The target is N-acetylmuramoyl-L-alanine amidase from Bacillales.

Target sequence: MGARVRYTSSDVDLLARLMRGEAQAEGEKGMLTVGAVVINRAVVRCSDFKNVNNINDVIYHYMNGDAMFDAILEPDFYQKSRERERRLAEQTIKGWREWPSKYSLWYFNPWGPTSQACPAMWYGQPLAGTWKNHCFYQPTSAECAEIYR

Starting minibinder: DEFRREAIRRYRHIVRVFKRNLRFLQQQVKEDGDQSEEDRETYAALFKELISVFRMRMRHFMKDVAEELEKMQ

The predicted pose of the binder on its target:
């Protein structure tokens, strides 16, 4: 299975740490779904992601002065990645993006641990599904038809 | 005033987060002890990433403060 983006070992390490910081509590699938969103953003040239074209730029993306991923502000993000975490990161780089992340460009935790509170729309984009504490959103065709091709 | 006090709190928070994360990373390096060349490069990259994140947060904060001061004029 080929890679969806060009990457280095440093990118695998970086993505592994991001996935750990964002979704370790959601298990391996939770980490994979977050990694898939990062890769989806890196490959598209639509919506808010026109200028973030690689793993590094997606992870360190700022919008309106806010970091897009809270994990980069925590000590855990600055611990070395583990082999298990790097293996999961490579899976997403090499094409893993199962439901609910297959077409998703956004996710968030609306009220801590409850997925029952996922709104049907998030800034005009429909809910794709949930995994544990995360609500995943995929774009309308107007926002980003590209991700569906 | 309220604006100034909030700006100081936000500034202190950014610095506090940076110092905490820096201390944690420095302790991690110490606890690992002897390091391969690969580990040294990994830690150097982590320090660089941490400093870069701090600089970006401070830049955005300073821009926000400048814009608010301009509106108050």
């Amino acid at each position: 299975m080929g890679a969806r983006v060009r990457y280095t070992s440093s990118d695998v390490d970086l993505l592994a740490r991001l996935m750990r910081g964002e979704a370790q509590a959601e298990g391996e699938k939770g980490m994979l779904t977050v990694g898939a969103v990062v890769i989806n953003r890196a490959v598209v040239r639509c919506s808010d992601f026109k200028n973030v074209n690689n793993i590094n730029d997606v992870i360190y993306h700022y919008m309106n002065g806010d970091a897009m991923f809270d994990a980069i502000l925590e000590p855990d993000f600055y611990q070395k990645s583990r082999e298990r975490e790097r293996r999961l990161a490579e899976q997403t780089i090499k094409g893993w993006r199962e439901w609910p992340s297959k077409y998703s460009l956004w996710y968030f935790n609306p009220w801590g641990p409850t997925s029952q509170a996922c709104p049907a729309m998030w800034y005009g984009q429909p809910l794709a599904g949930t995994w544990k504490n995360h609500c995943f959103y995929q774009p309308t065709s107007a926002e980003c038809a590209e991700i569906y091709r | 005033d309220e604006f100034r006090r909030e700006a100081i709190r936000r500034y202190r928070h950014i610095v506090r987060v940076f110092k905490r994360n820096l201390r944690f990373l420095q302790q991690q390096v110490k606890e690992d002890g002897d390091q391969s060349e690969e580990d040294r490069e990994t830690y150097a990259a982590l320090f660089k990433e941490l400093i870069s994140v701090f600089r970006m947060r401070m830049r955005h904060f300073m821009k926000d403060v400048a814009e608010e001061l301009e509106k108050m004029q």

None of these binders has been made or tested, so every structure and binding effect is a prediction.

Q: The starting binder is the first template, the design to beat. After E49V in its second helix, how well is it predicted to bind?

A: Probably far less well than before. E49 forms a salt bridge with target R17 and a hydrogen bond with target Y60. Valine can make neither, and the variant has no reliable placement on the target. This suggests that the site needs a partner for the arginine's positive charge.

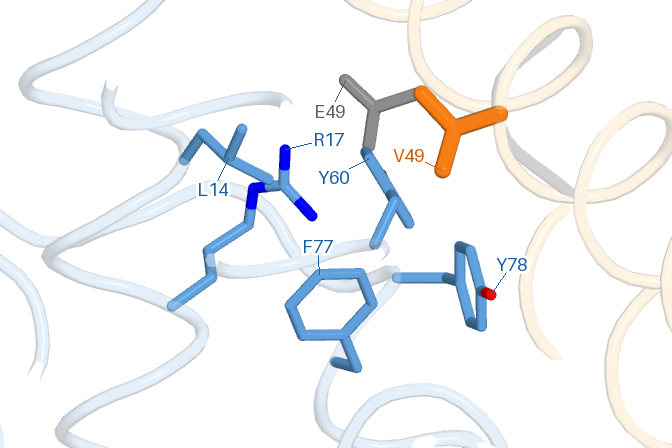
E49V overlaid on the template's pose, with the old side chain gray, the new one orange, and target residues including R17 and Y60 blue. In every panel, a dashed line is a polar contact in that particular model; the discussion ignores those that don't recur across predictions.

Q: Would a variant with Y43W, E49Y, R57F and H60M bind better or worse than the template?

A: Far worse, by prediction. In the template's second helix, Y43 lies against target K80, E49 pairs with target R17, and R57 and H60 both touch target Y62. The more hydrophobic variant finds no convincing binding mode. Losing the acid at 49 is a likely contributor, given E49V.

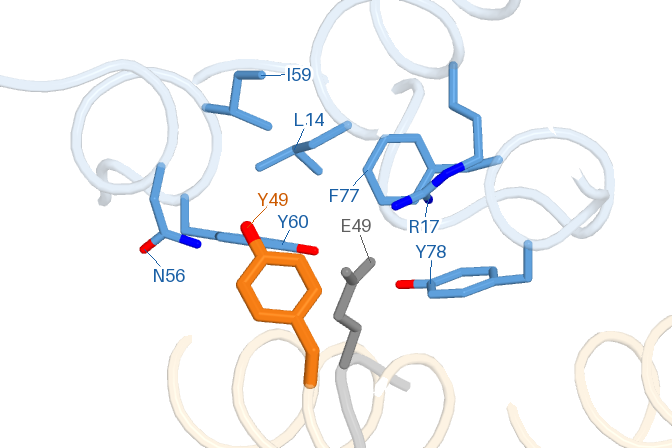
E49Y overlaid on the template's pose, near target R17, Y60 and Y78.

Q: Is the binder expected to bind better with D39P?

A: No, far worse. D39, in helix 2, makes a salt bridge with target K80, whereas proline keeps no lasting contact with the target. Proline also lacks a backbone amide hydrogen and restricts the chain, so the cost could come from lost charge, altered helix geometry or both.

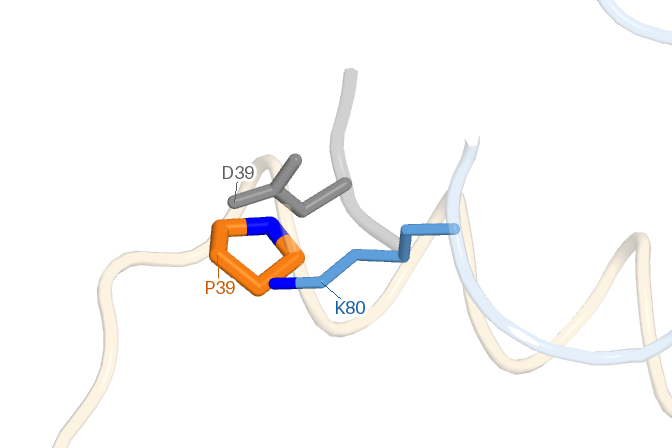
D39P beside target K80.

Q: Does predicted binding survive R4L, L46P, E49A and M56E intact?

A: No, it weakens greatly. R4 has no stable target contact, but L46 rests against target R17, Y78 and K80, E49 pairs with target R17, and M56 touches target Y62. No dependable complex emerges. A proline within helix 2 and the loss of the acid are both plausible causes.

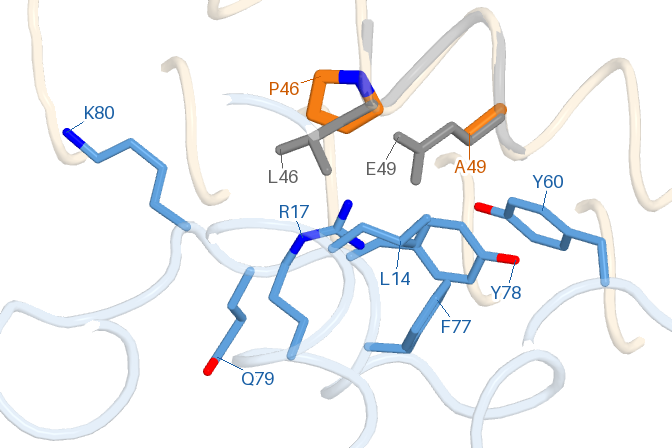
E49A and L46P overlaid on the template's pose, near target R17, Y60, Y78 and K80.

Q: After N21Q in helix 1, how well is the binder expected to bind?

A: Probably much less well. N21 hydrogen-bonds to the backbone of target L73 and sits against target P75. Glutamine keeps the amide and adds just one methylene, yet the binder's placement becomes uncertain. The likely lesson is that there is little room for a longer side chain here.

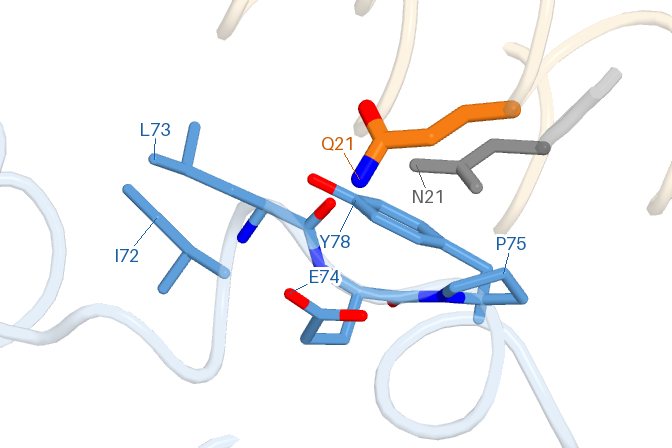
N21Q beside target L73, E74 and P75.

Q: Would the M56L variant bind better or worse than the template?

A: Worse, according to the prediction. Both side chains reach from helix 2 to target Y62, so the contacts alone do not explain the drop. Flexible methionine may fit the ring better than branched leucine.

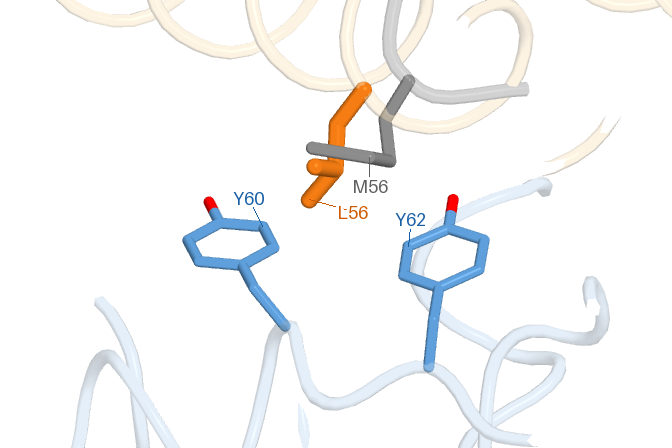
M56L beside target Y60 and Y62.

Q: Does the binder bind better with E49D?

A: No, it is predicted to bind about the same, and the template stays. Aspartate keeps the salt bridge with target R17, gives up the hydrogen bond to target Y60, and touches target Y78, as binder N21 now does too. Set beside E49V, this suggests that the charge matters more than the hydrogen bond.

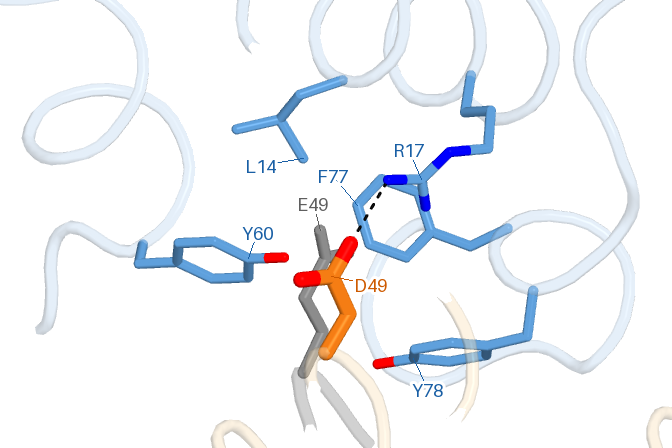
E49D among target R17, Y60 and Y78.

Q: Does modelled binding hold up under L50A and M56E?

A: No, it weakens sharply. Position 50 in helix 2 still touches target Y78, position 56 still touches target Y62, and binder N21 gains a contact with target Y78. These contacts offer no clear explanation. Both mutations reduce hydrophobic surface, but neither can be blamed individually.

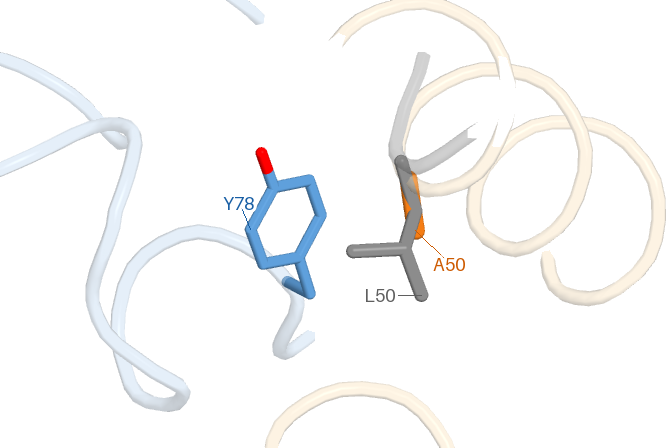
L50A beside target Y78.

Q: After R57N in helix 2, how well is the binder predicted to bind?

A: Probably better than before, and this variant becomes the template. R57 lies against target Y62 and L73. Asparagine gives up the leucine contact but stays against the tyrosine and adds a hydrogen bond to it, while binder M56 now also reaches target Y60. A short, neutral polar group seems to suit this aromatic patch better than a long, charged one.

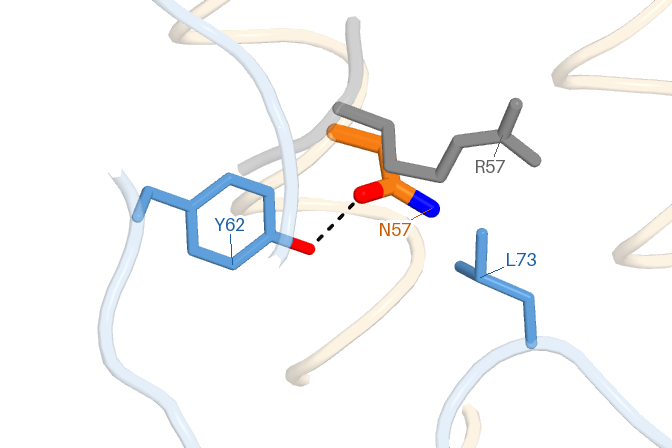
R57N beside target Y62 and L73.

Q: Would a variant with Q28Y, T42D, V53Y and M56W bind the target better or worse than the new template?

A: Far worse, in the prediction. The original residues all touch the target: Q28 at Q79, T42 at K80, V53 at Y60, and M56 at Y60 and Y62. The variant cannot be placed with confidence. Three larger aromatic side chains may overcrowd the interface, though their effects are not separated.

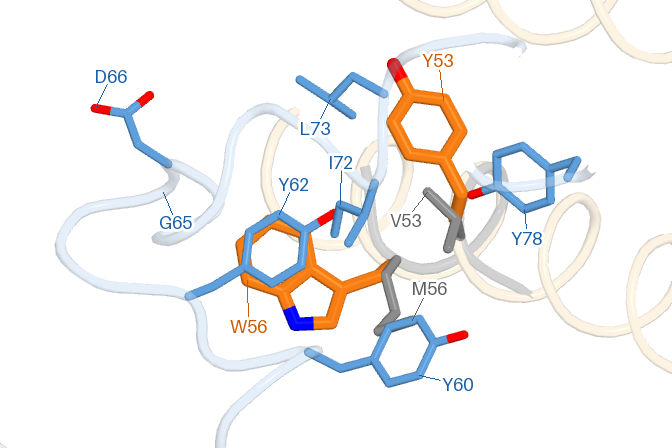
V53Y and M56W overlaid on the template's pose, near target Y60, Y62 and I72.

Q: Is binding expected to improve with F24D and Q28V in helix 1?

A: No, it gets far worse. F24 originally covers target P75, and Q28 meets target Q79. The binder now shifts, with D24 forming a salt bridge to target K102 and V28 touching target E98. Binder V17 loses target L73, and binder N21 loses target E74 and Y78. The new salt bridge apparently cannot replace the original fit.

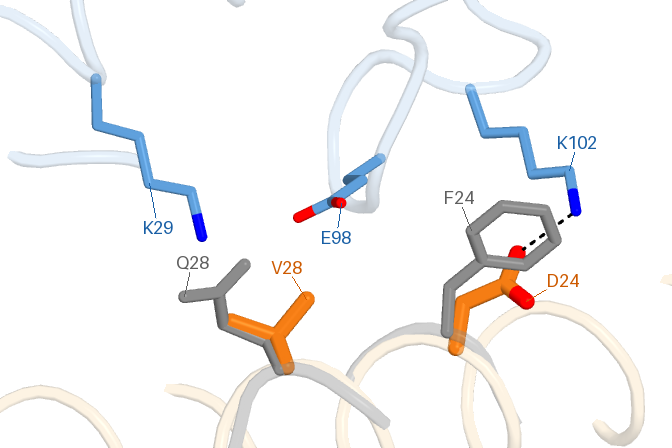
F24D and Q28V near target E98 and K102, with the template overlaid on the variant's pose.

Q: Does predicted binding survive N21D and M56E intact?

A: Yes, roughly intact, and the template is unchanged. D21 loses the hydrogen bond to the backbone of target L73 and the contact with target Y78, but stays against target E74 and P75. E56 keeps target Y62 and loses target Y60. Since aspartate is about as large as asparagine, size may matter more at 21 than that hydrogen bond.

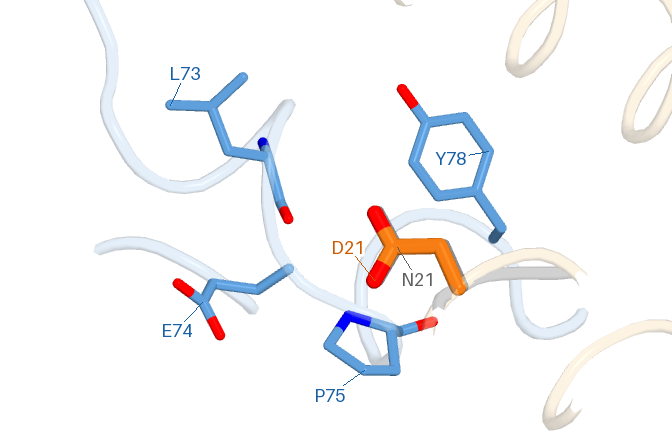
N21D among target L73, E74, P75 and Y78.

Q: After Y43E, L46Y, M56F and H60K, how well is the binder expected to bind?

A: Probably far less well. In the template, Y43 and L46 lie against target K80, while M56 and H60 lie against target Y62. With charge and bulk altered at both patches, no trustworthy arrangement emerges, and the responsible mutation cannot be identified.

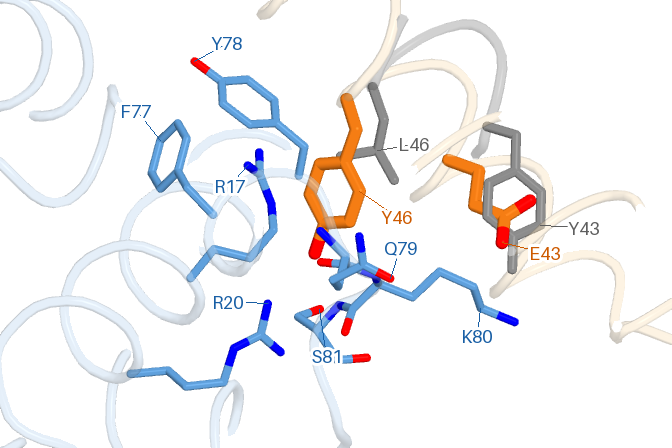
L46Y and Y43E overlaid on the template's pose, near target R17, Y78 and K80.

Q: Would a variant with N21M, F24E, E49Q and H60I bind better or worse than the template?

A: Far worse is the prediction, with no well-defined complex. The mutations lengthen the residue beside target L73, remove the ring on target P75, neutralize the partner of target R17, and replace the histidine at target Y62 and G65. E49 does sit near the like-charged target D13, but any relief from that repulsion fails to rescue this combination.

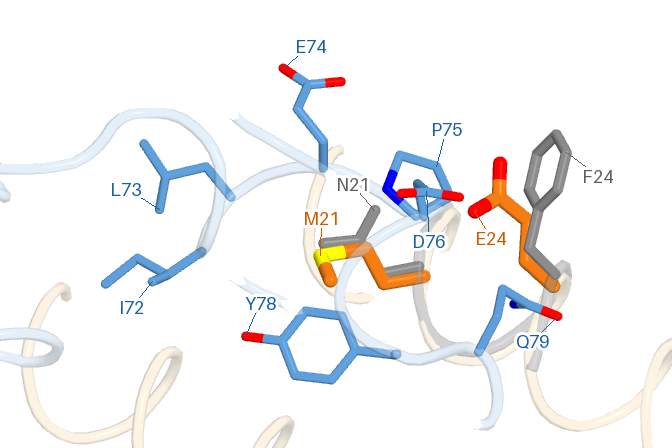
N21M and F24E overlaid on the template's pose, near target L73, P75 and Y78.

Q: Does the binder bind better with R20K, N21D, Q28R and H60Q?

A: No, predicted binding is far worse, and the binder's position is unresolved. R20 in helix 1 hydrogen-bonds to the backbone of target L73, pairs with target E74 and lies on target P75. Lysine keeps the charge but may not manage all three without arginine's broad guanidinium group. Changes to the contacts of N21, Q28 and H60 could also contribute.

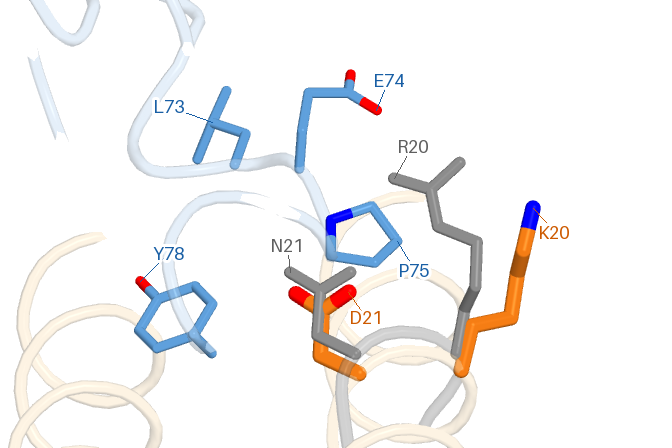
R20K and N21D overlaid on the template's pose, near target L73, E74 and P75.

Q: Does modelled binding survive H13R, A45T, E49D and L50A intact?

A: Yes, and it improves, so all four join R57N in the template. Binder positions 13 and 45 have no persistent target contact before or after. D49 keeps the salt bridge with target R17, trades the hydrogen bond to target Y60 for contact with target Y78, and is no longer close to target D13. A50 still touches target Y78.

Elsewhere, binder R10 gains a hydrogen bond to the target backbone at G65, and binder Q28 gains them to the backbone of target Y78 and K80, while binder N21 loses target E74. No single mutation can take the credit.

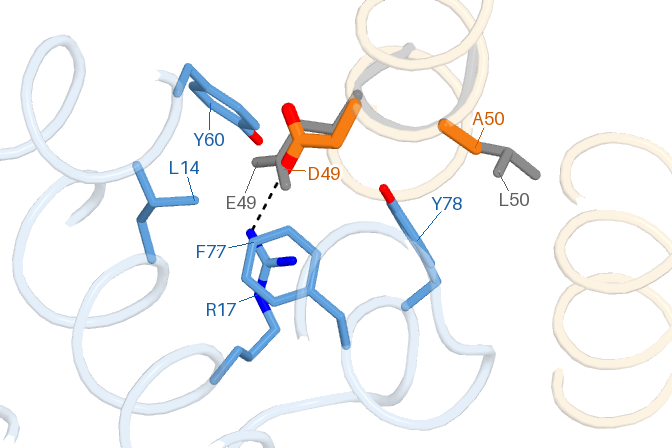
E49D and L50A among target R17, Y60 and Y78.

Q: After the reversions D49E and A50L, how well is the binder predicted to bind?

A: Probably about as well as before, so the template keeps D49 and A50. E49 still pairs with target R17, and L50 touches target Y78. Binder Q28 loses its new backbone hydrogen bonds, and binder N21 regains target E74. The previous gain may therefore owe more to H13R, A45T or both, presumably through an indirect effect.

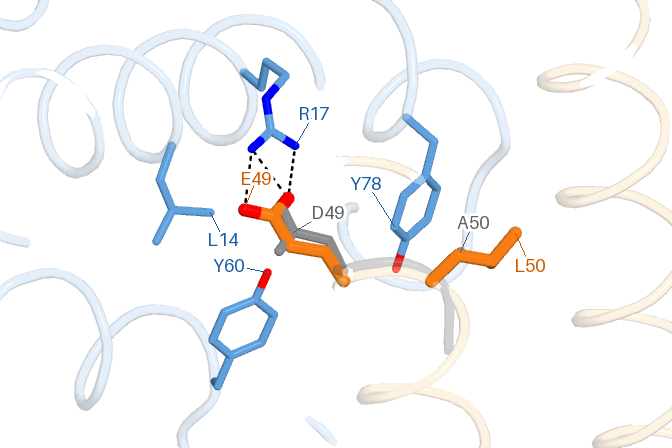
D49E and A50L among target R17, Y60 and Y78.

Q: Would the N21K variant bind better or worse than the template?

A: Far worse, as modelled. N21 hydrogen-bonds to the backbone of target L73 and nestles against target P75 and Y78. With lysine, no credible placement is found. As with glutamine, excess length is a likely cause, and a positive charge in a confined spot may add to the cost.

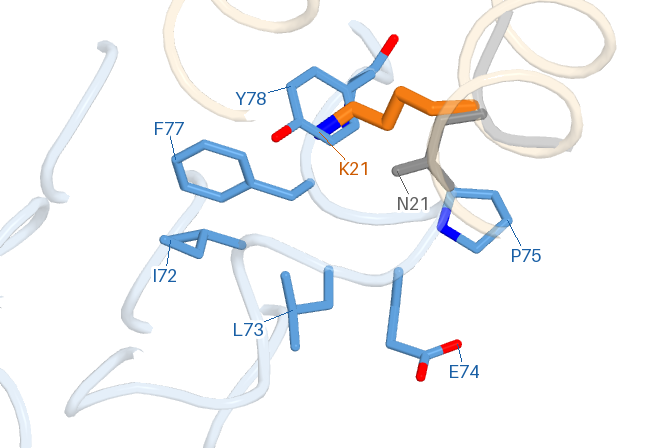
N21K overlaid on the template's pose, near target L73, P75 and Y78.

Q: Is the binder expected to bind better with L25I and T42A?

A: Yes, better, and both mutations are kept. In helix 1, L25 only grazes target Y78 and Q79, whereas I25 settles against that tyrosine, and binder F24 now reaches both residues. In helix 2, A42 preserves threonine's contact with target K80. Binder Q28 loses hydrogen bonds to target Q79 and the backbone of target K80, and binder D49 leaves target Y78. Closer hydrophobic packing plausibly outweighs these losses, although neither mutation is tested alone.

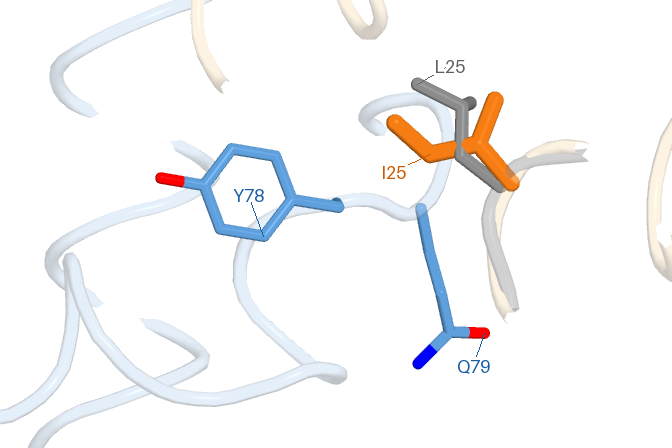
L25I beside target Y78 and Q79.

This last variant is the best overall. It carries H13R, L25I, T42A, A45T, E49D, L50A and R57N, has a confidently modelled interface, and is predicted to bind far better than the starting binder.

Final sequence: DEFRREAIRRYRRIVRVFKRNLRFIQQQVKEDGDQSEEDREAYATLFKDAISVFRMNMRHFMKDVAEELEKMQ

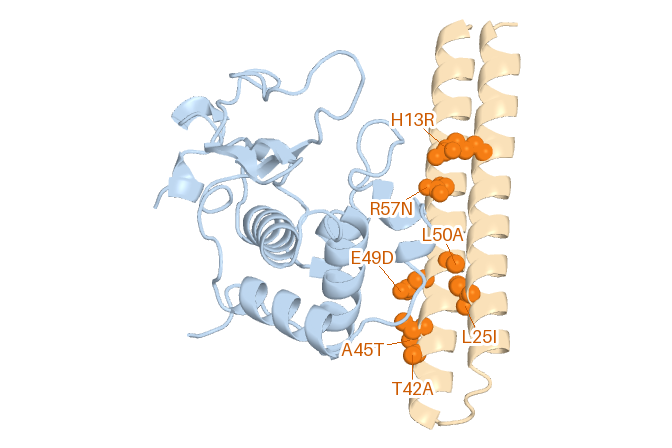
The final complex, with the target pale blue, the binder pale orange, and side chains that differ from the start as orange spheres.

Against this target, the predictions favor two helices that pack closely around target P75 and Y78, with salt bridges nearby. On binder helix 1, that means V17 against target L73, arginine at 20 for target E74, and a short residue at 21, where asparagine can bond to the target backbone. F24 and I25 supply hydrophobic packing, while R10 and Q28 add hydrogen bonds to the target backbone.

Binder D32 and D39 pair with target K80, and position 49 needs an acid for target R17, with aspartate and glutamate serving about equally. Along helix 2, the favored residues are leucine at 46, alanine or leucine at 50, and V53, M56, N57 and H60 over target Y60 and Y62. The short amide at 57 is the one improvement traced to a single mutation.

The predictions argue against longer side chains at binder position 21, removing the acid at 49, proline at 39 and leucine at 56. With less certainty, because the mutations come in groups, they also discourage proline at 46, an acid in place of F24, and adding several bulky aromatics to the interface at once.